# Nanobody substitutions against a TfoX/Sxy family protein

The target is a TfoX/Sxy family protein from Betaproteobacteria.

Target sequence: MAANRDFADYCCELLSSVGPCLAKRMFGGWGLSLDGLTFAIIADLGDGDKLWLKADAYSRAQFEALQCQRFTYSGQKNGKPVNMSMGYYSAPVDAMESSLAMAPWARLALGSALAAQRLKVARKPAPKRRRSAGKPPGG

Starting nanobody: EVQLVESGGGLVQAGGSLRLSCVASGISDDDYRIAWYRQPPGNERDWVATITPRRTIYADSVKGRFTVSRDNAKNTLYLQMNSLEPEDTATYYCWDGYTRIWGQGTLVTVSS

Computed backbone of the complex, before any changes:
Amino acid sequence: MAANRDFADYCCELLSSVGPCLAKRMFGGWGLSLDGLTFAIIADLGDGDKLWLKADAYSRAQFEALQCQRFTYSGQKNGKPVNMSMGYYSAPVDAMESSLAMAPWARLALGSALAAQRLKVARKPAPKRRRSAGKPPGG
Amino acid sequence: EVQLVESGGGLVQAGGSLRLSCVASGISDDDYRIAWYRQPPGNERDWVATITPRRTIYADSVKGRFTVSRDNAKNTLYLQMNSLEPEDTATYYCWDGYTRIWGQGTLVTVSS
């Protein structure tokens, strides 16, 4: 596996201020979830395994103010390489030192994941709301 | 503007029960109040419970004693606390996962 179980368990401990975190293997790393809701991942993008936290419009600037790295990888579009991005940022260095330091960042990540999941649920009402209600997918 | 207001705290003897409320205003649609936290005197804020899309999950220390419920018509989230112990003494906060705001808190004191 790209990252060992010990690092995944450590990251779950760091994130525990929001509840019990479970690490599940995924392609190229680990998904870290609270009750099946993924809000962090572990992946090696060429610089070793890192913890990546889910972000959104409300939290993005906070990560960028600390110069956290945006999760970016190479993909293919129409057979040509392009840079792809996910809505994740590397965890701040100081946050990796303790669960207390991680706590505000864990909450931002969980909040981003919960908001995204609430939008998915709102988009999937039973067919009673067939009109596009002005809520675009993803955002 | 969005505001969260907790209420229902007070003094209760060990073994007793309390029900806390978290009322939201300024939220026009879905209820995103999704977690309870508590802050014991002189300590950090601890996680109590979270509503996920699948269920409500609880901290081990309160599992089986605390229950979250919701009244959407009143835009209110409840925390029913049974079999209270002195270790449950804390200021209790609700947290909105969408706006990421906290309420002002309500103090629960459990005496022996």
């Amino acid at each position: 596996m790209a990252a060992n179980r010990d690092f995944a368990d450590y990251c779950c401990e760091l994130l525990s201020s929001v509840g019990p975190c479970l690490a599940k293997r995924m392609f190229g790393g680990w998904g870290l979830s609270l009750d099946g809701l993924t809000f962090a991942i572990i992946a090696d993008l060429g610089d070793g395994d890192k913890l990546w936290l889910k972000a959104d419009a409300y939290s993005r600037a906070q990560f960028e103010a600390l110069q956290c790295q945006r999760f970016t990888y190479s993909g293919q579009k129409n057979g040509k390489p392009v840079n792809m991005s996910m809505g994740y940022y590397s965890a701040p260095v100081d946050a990796m030192e303790s669960s207390l330091a991680m706590a505000p960042w864990a909450r931002l990540a969980l909040g981003s994941a919960l908001a995204a999941q609430r939008l998915k649920v709102a988009r999937k009402p039973a067919p009673k709301r067939r009109r596009s209600a002005g809520k675009p997918p993803g955002g | 503007e969005v505001q969260l207001v907790e209420s229902g705290g007070g003094l209760v003897q060990a073994g007793g029960s309390l029900r806390l409320s978290c009322v939201a205003s300024g939220i026009s649609d879905d209820d995103y109040r999704i977690a309870w936290y508590r802050q014991p005197p002189g300590n950090e804020r601890d996680w109590v419970a979270t509503i996920t899309p699948r269920r409500t999950i609880y901290a081990d220390s309160v599992k089986g004693r605390f229950t979250v419920s919701r009244d959407n018509a009143k835009n209110t989230l409840y925390l029913q606390m049974n079999s209270l112990e002195p270790e449950d003494t804390a200021t209790y906060y609700c947290w909105d996962g969408y706006t990421r705001i906290w309420g002002q808190g309500t103090l629960v004191t459990v005496s022996s």

All structures and outcomes here are computed predictions, untested by experiment.

## Round 1: D29I

The D29I substitution sharply reduces predicted affinity for the target. Binder D29, in CDR1, has no stable target contact, yet with isoleucine there the complex cannot be modelled reliably. The contacts do not explain the loss, though an effect on loop shape is possible. The starting design remains the incumbent.

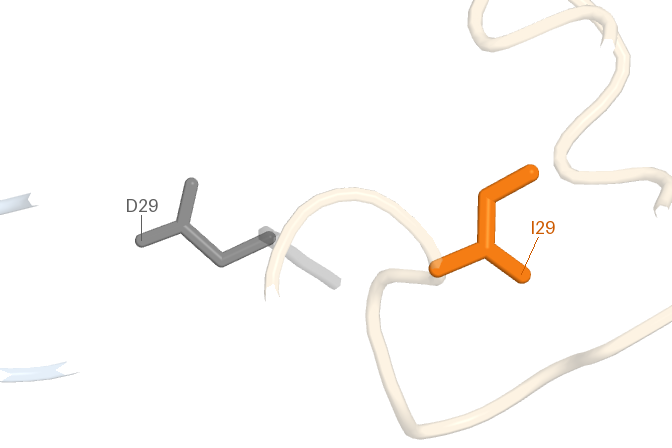
D29I overlaid on the earlier pose, with the old side chain gray and the new one orange; target residues, blue in close-ups, are too distant to appear. Dashes in these pictures mark polar contacts in a single prediction; the text goes by what most predictions agree on, which may be fewer bonds.

## Round 2: R54E

The R54E variant is predicted to bind less tightly than the incumbent and is dropped. Binder R54, in CDR2, grazes target loop residues D35 and G36, while the glutamate variant has no dependable placement. A negative charge this close to target D35 is probably repelled.

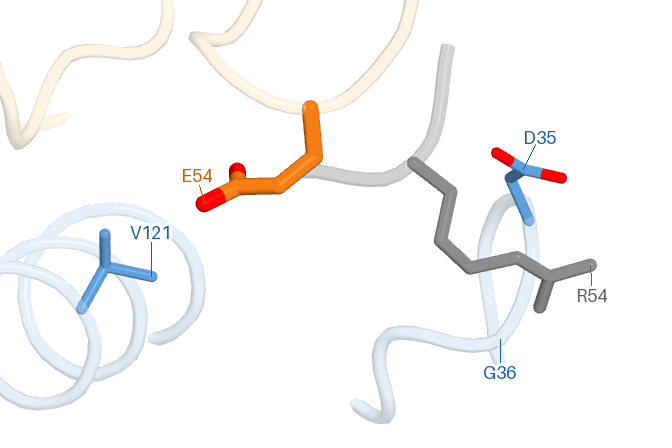
R54E overlaid on the earlier pose, with target D35, G36 and V121.

## Round 3: T52I

For T52I, predicted affinity is far down, and the incumbent stays. Binder T52, in CDR2, lies against target D35 and hydrogen-bonds to it. Isoleucine yields no reliable pose, plausibly because it removes the hydroxyl and puts a larger, nonpolar group beside a carboxylate.

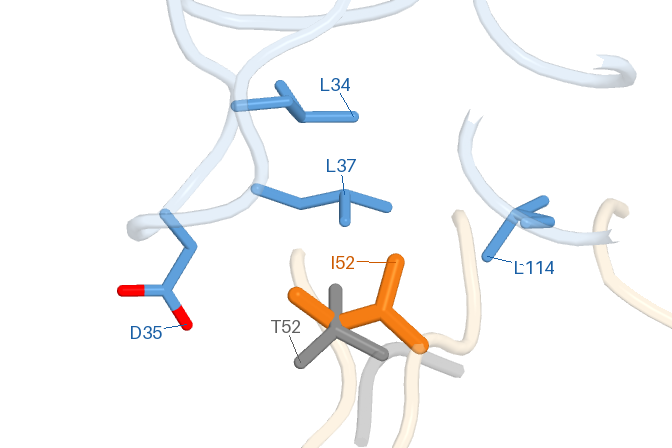
T52I with target L34, D35, L37 and L114.

## Round 4: R54K

Predicted affinity after R54K stands about level with that of the incumbent, so arginine is retained. Lysine still brushes target D35, though no longer G36. Set beside R54E, this suggests that charge matters more here than the exact shape of the side chain.

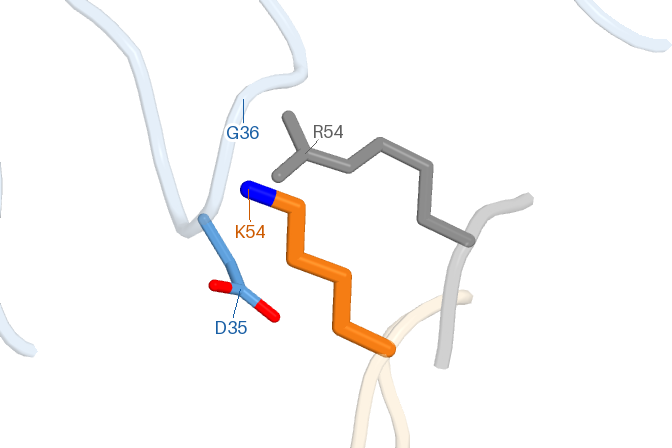
R54K with target D35 and G36.

## Round 5: D31W

Relative to the incumbent, D31W is predicted to favor complex formation, and it is carried forward. Binder D31, in CDR1, makes a backbone hydrogen bond to target R118. Tryptophan only skims that arginine, and neighboring binder D30 takes up the backbone bond. With so little direct contact, the benefit may come from how the loop settles.

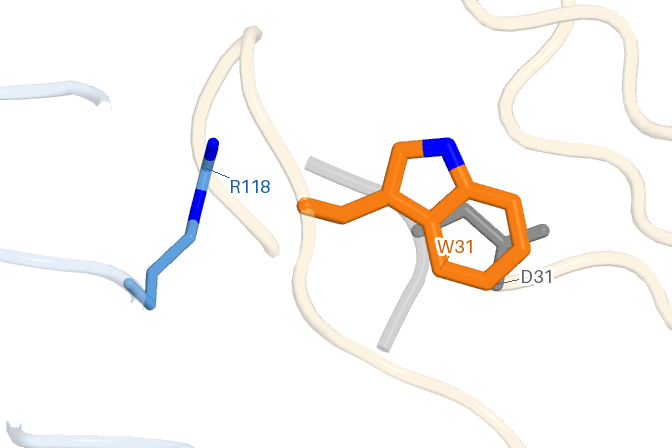
D31W with target R118.

## Round 6: W31D/R33E

The W31D/R33E pair greatly reduces predicted affinity and is discarded. Binder W31 only skims target R118 and binder R33 has no lasting contact, yet the variant cannot be placed with confidence. The pair undoes the previous gain and makes an acidic CDR1 more negative still, which may disturb the loop. The share due to R33E is not tested separately on this incumbent.

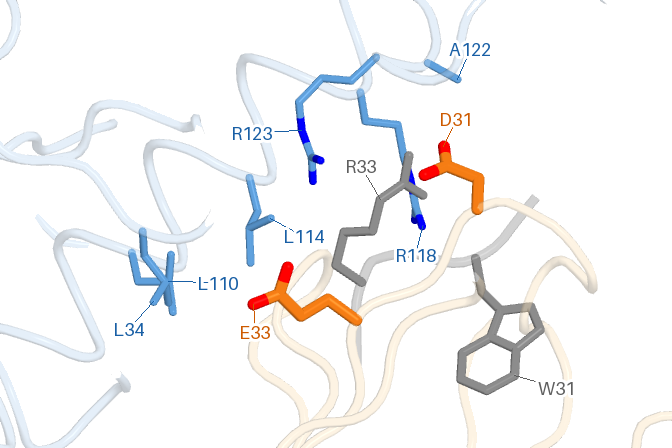
W31D/R33E with target L34, L110, L114, R118, A122 and R123.

## Round 7: I57Y

The I57Y variant is expected to bind less tightly than the incumbent and is not kept. Binder I57, in CDR2, rests on target L34 and D35. Tyrosine keeps L34, reaches target G19 and P20, and hydrogen-bonds to D35, but the pose shifts.

Binder W47 trades target P20 for S17, and binder Y98 gains target L114. Meanwhile binder E44 leaves target L100, and binder D30 loses its bond to target R118. The larger ring seems to cost more across the interface than it gains locally.

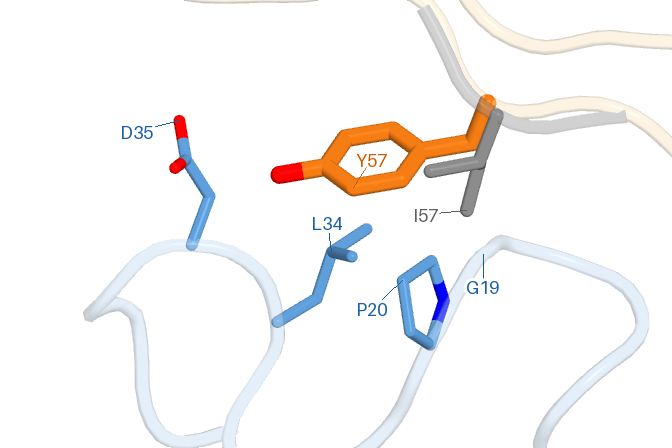
I57Y with target G19, P20, L34 and D35, the old binder overlaid on the new pose.

## Round 8: S28G/R100M

With S28G/R100M, computed affinity falls steeply, and the incumbent holds. Binder S28 has no consistent contact. Binder R100, in CDR3, forms a salt bridge with target D56, hydrogen-bonds to S112 and lies against Y58, L108 and G111. No trustworthy pose emerges for the variant. Methionine's lack of a side-chain hydrogen-bond donor or glycine's loosening of CDR1 could be responsible, and the two cannot be separated.

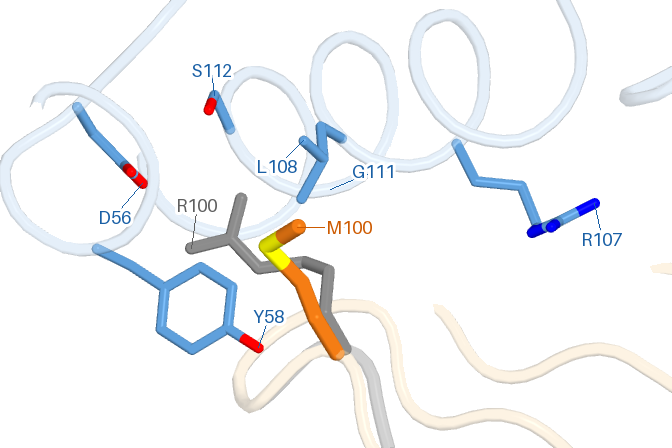
R100M overlaid on the earlier pose, with target D56, Y58, R107, L108, G111 and S112.

## Round 9: R100Q

Predicted affinity after R100Q stands above that of the incumbent, and the substitution joins D31W. Glutamine gives up the links to target D56 and S112, stays against L108 and hydrogen-bonds to the backbone of target R107. The pose shifts, and binder R33 replaces binder Y32 against target R118. The salt bridge thus appears dispensable, and a shorter, neutral polar side chain may fit this helix better.

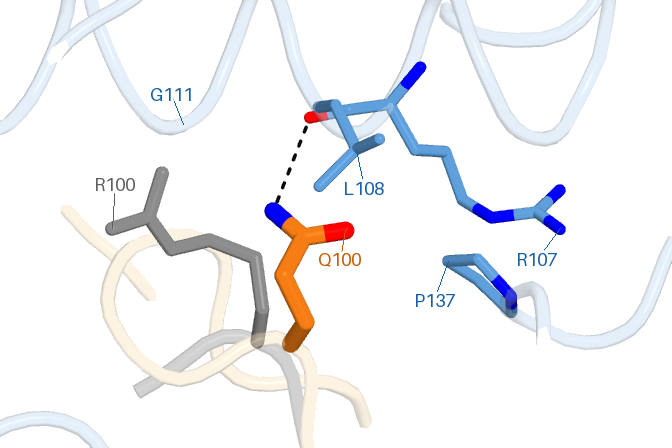
R100Q with target R107, L108, G111 and P137, the old binder overlaid on the new pose.

## Round 10: Y32F

Y32F seems to leave modelled complex formation essentially unaffected, so the incumbent is unchanged. Binder Y32 has no stable contact at this stage, and phenylalanine only grazes target L114. The hydroxyl appears to contribute little.

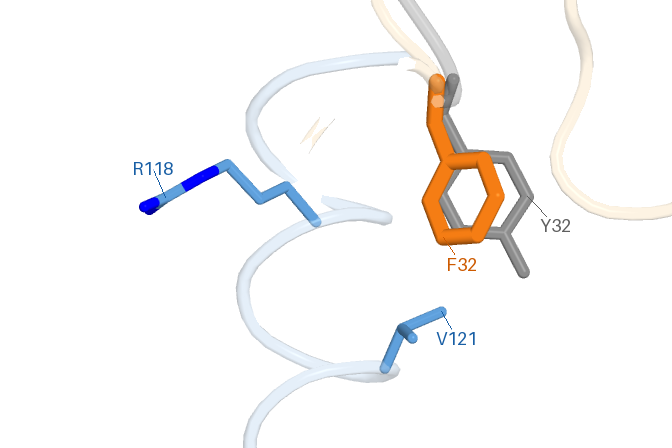
Y32F with target R118 and V121.

## Round 11: D29P

The D29P substitution reduces predicted affinity and is dropped. Binder D29 now lightly touches target R118, whereas proline makes no persistent contact. Since isoleucine also fares poorly, aspartate may help through loop conformation or a loose attraction to that arginine.

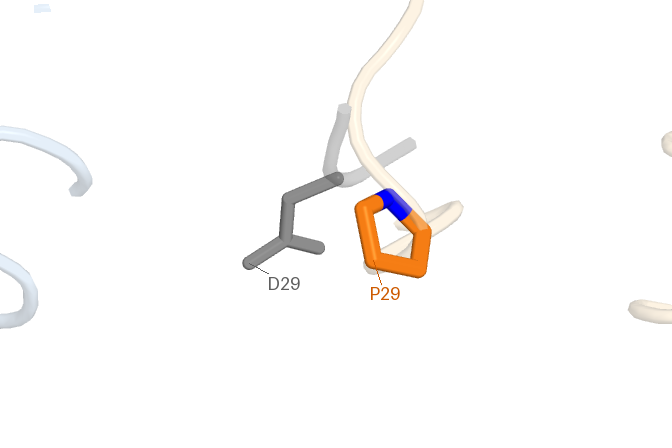
D29P, the old binder overlaid on the new pose, with no target residue near enough to draw.

## Round 12: Y32F/G97S

The Y32F/G97S variant is predicted to bind more tightly than the incumbent and replaces it. Binder F32 lies against target R118, where tyrosine had no stable contact. In CDR3, S97 keeps glycine's light touch on target G111 and adds one on L114. Binder D30 and Y98 also close in on target R118 as binder R33 leaves it.

Y32F alone is neutral on the same background, so the gain probably needs G97S, by itself or together with F32. Serine may help the two loops gather around the arginine.

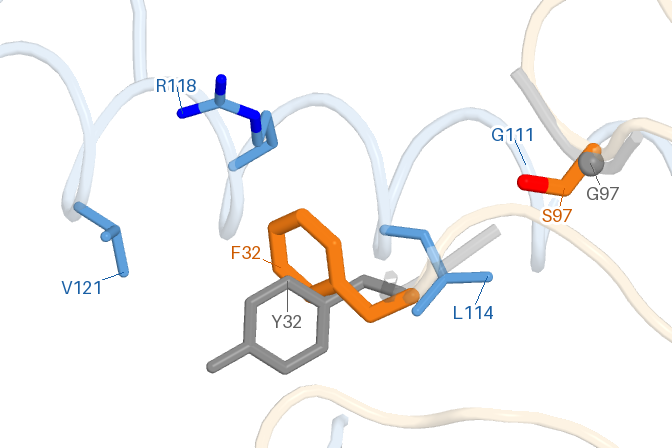
Y32F/G97S with target G111, L114, R118 and V121.

## Round 13: P53G/T99S

For P53G/T99S, predicted affinity is down, and neither substitution is kept. Binder P53 sits against target Q117, which glycine scarcely reaches. Binder T99 makes a backbone hydrogen bond to target Y58 that serine does not maintain, and binder R55 loses its packing against target D35. Either smaller residue could loosen its loop, so the blame cannot be assigned.

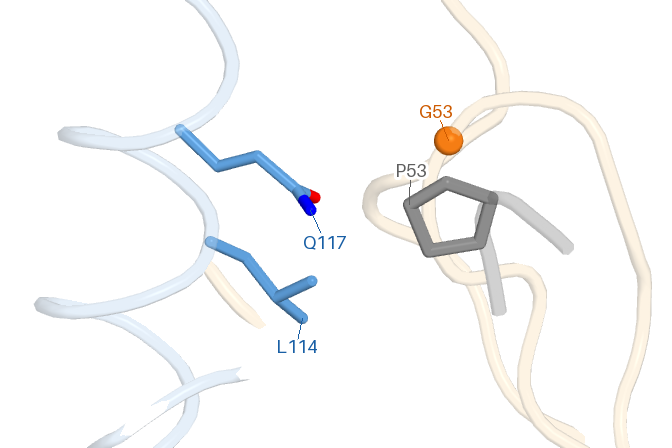
P53G with target L114 and Q117.

## Round 14: R33L

Computed affinity after R33L stands below that of the incumbent, which stays. Binder R33 has no regular contact, while leucine meets target L110. Binder W31 gains a backbone hydrogen bond to target R118 and contact with V121, and binder Y37 bonds to the backbone of target S17.

However, binder D30 and F32 both lose their packing against target R118, and the D30 salt bridge to it breaks. That grip appears to be worth more than the new contacts.

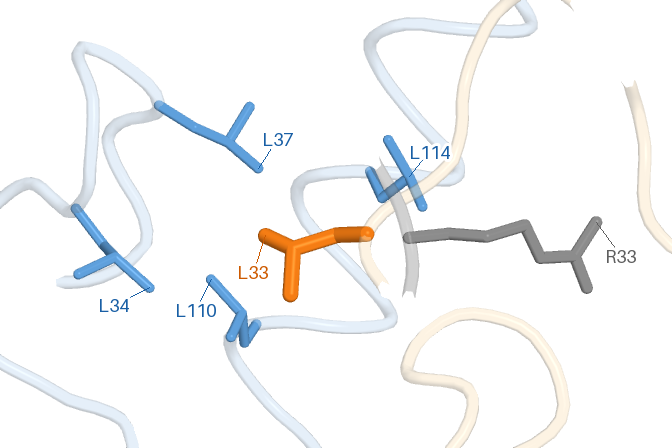
R33L with target L34, L37, L110 and L114, the old binder overlaid on the new pose.

## Round 15: W31D

Relative to the incumbent, W31D is predicted to strongly disfavor complex formation, so tryptophan stays. Binder W31 has no stable target contact, yet restoring aspartate leaves no convincing pose. Contacts cannot account for this. As in rounds 5 and 6, the design with tryptophan does better, perhaps through the shape or charge of CDR1.

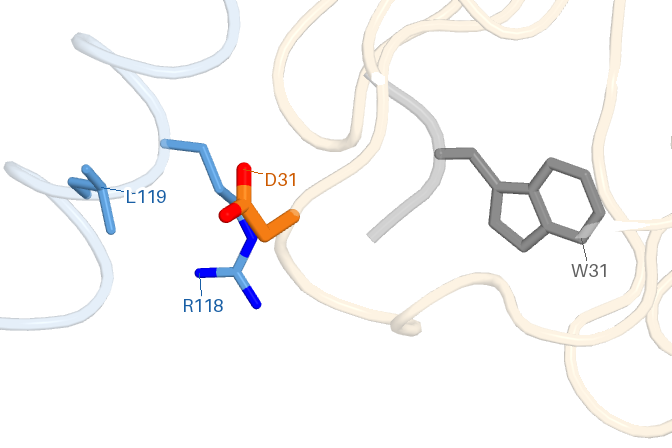
W31D overlaid on the earlier pose, with target R118 and L119.

## Round 16: T52R/R54K

The T52R/R54K pair severely reduces predicted affinity and is rejected. At binder position 52, a salt bridge to target D35 replaces threonine's hydrogen bond and packing. Binder R54 by now holds D35 through packing, a salt bridge and a bond to its backbone, all of which lysine loses. Binder P53 also comes away from target Q117, and binder R55 stops packing against D35.

Crowding by R52 is plausible, but R54K may share the cost, since its earlier neutral result came when position 54 was hardly engaged.

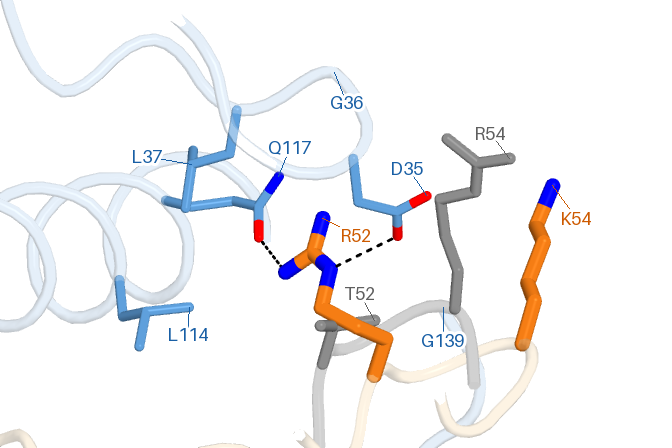
T52R/R54K with target D35, G36, L37, L114 and Q117.

## Final design: D31W/Y32F/G97S/R100Q

The best design is the incumbent from round 12. It is predicted to bind far better than the start, with a confidently modelled interface.

Final sequence: EVQLVESGGGLVQAGGSLRLSCVASGISDDWFRIAWYRQPPGNERDWVATITPRRTIYADSVKGRFTVSRDNAKNTLYLQMNSLEPEDTATYYCWDSYTQIWGQGTLVTVSS

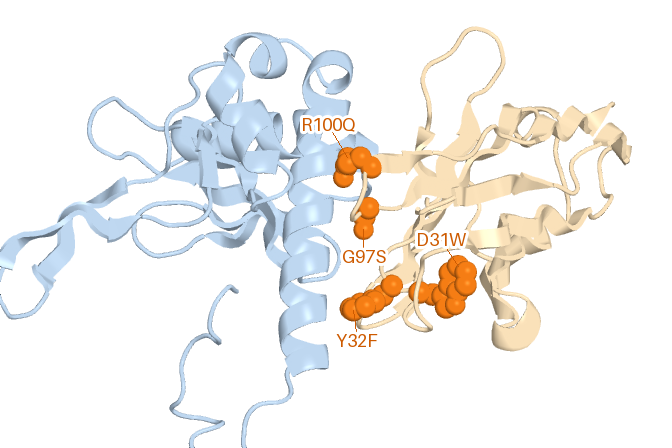
The final complex, with the target pale blue, the binder pale orange and side chains that differ from the start as orange spheres.

## What this target wants from a binder

Around target D35, the predictions favor a small hydrogen-bonding residue at binder position 52, positive side chains at 54 and 55, and the compact I57, with binder P53 against target Q117.

Along the target helix from R107 to R118, they favor glutamine at binder position 100, serine at 97 alongside F32, and an acidic and aromatic cluster of binder D30, F32 and Y98 around target R118. Binder D29, W31 and R33 are preferred despite little direct contact. Binder W47 covers target V18 to P20, binder W95 and W102 meet target R107, and binder E44 meets target L100, although these four are never varied.

The predictions argue against bulk at binder positions 52 and 57, acidic residues at 31 and 54, and new contacts that come at the expense of the hold on target D35 or R118.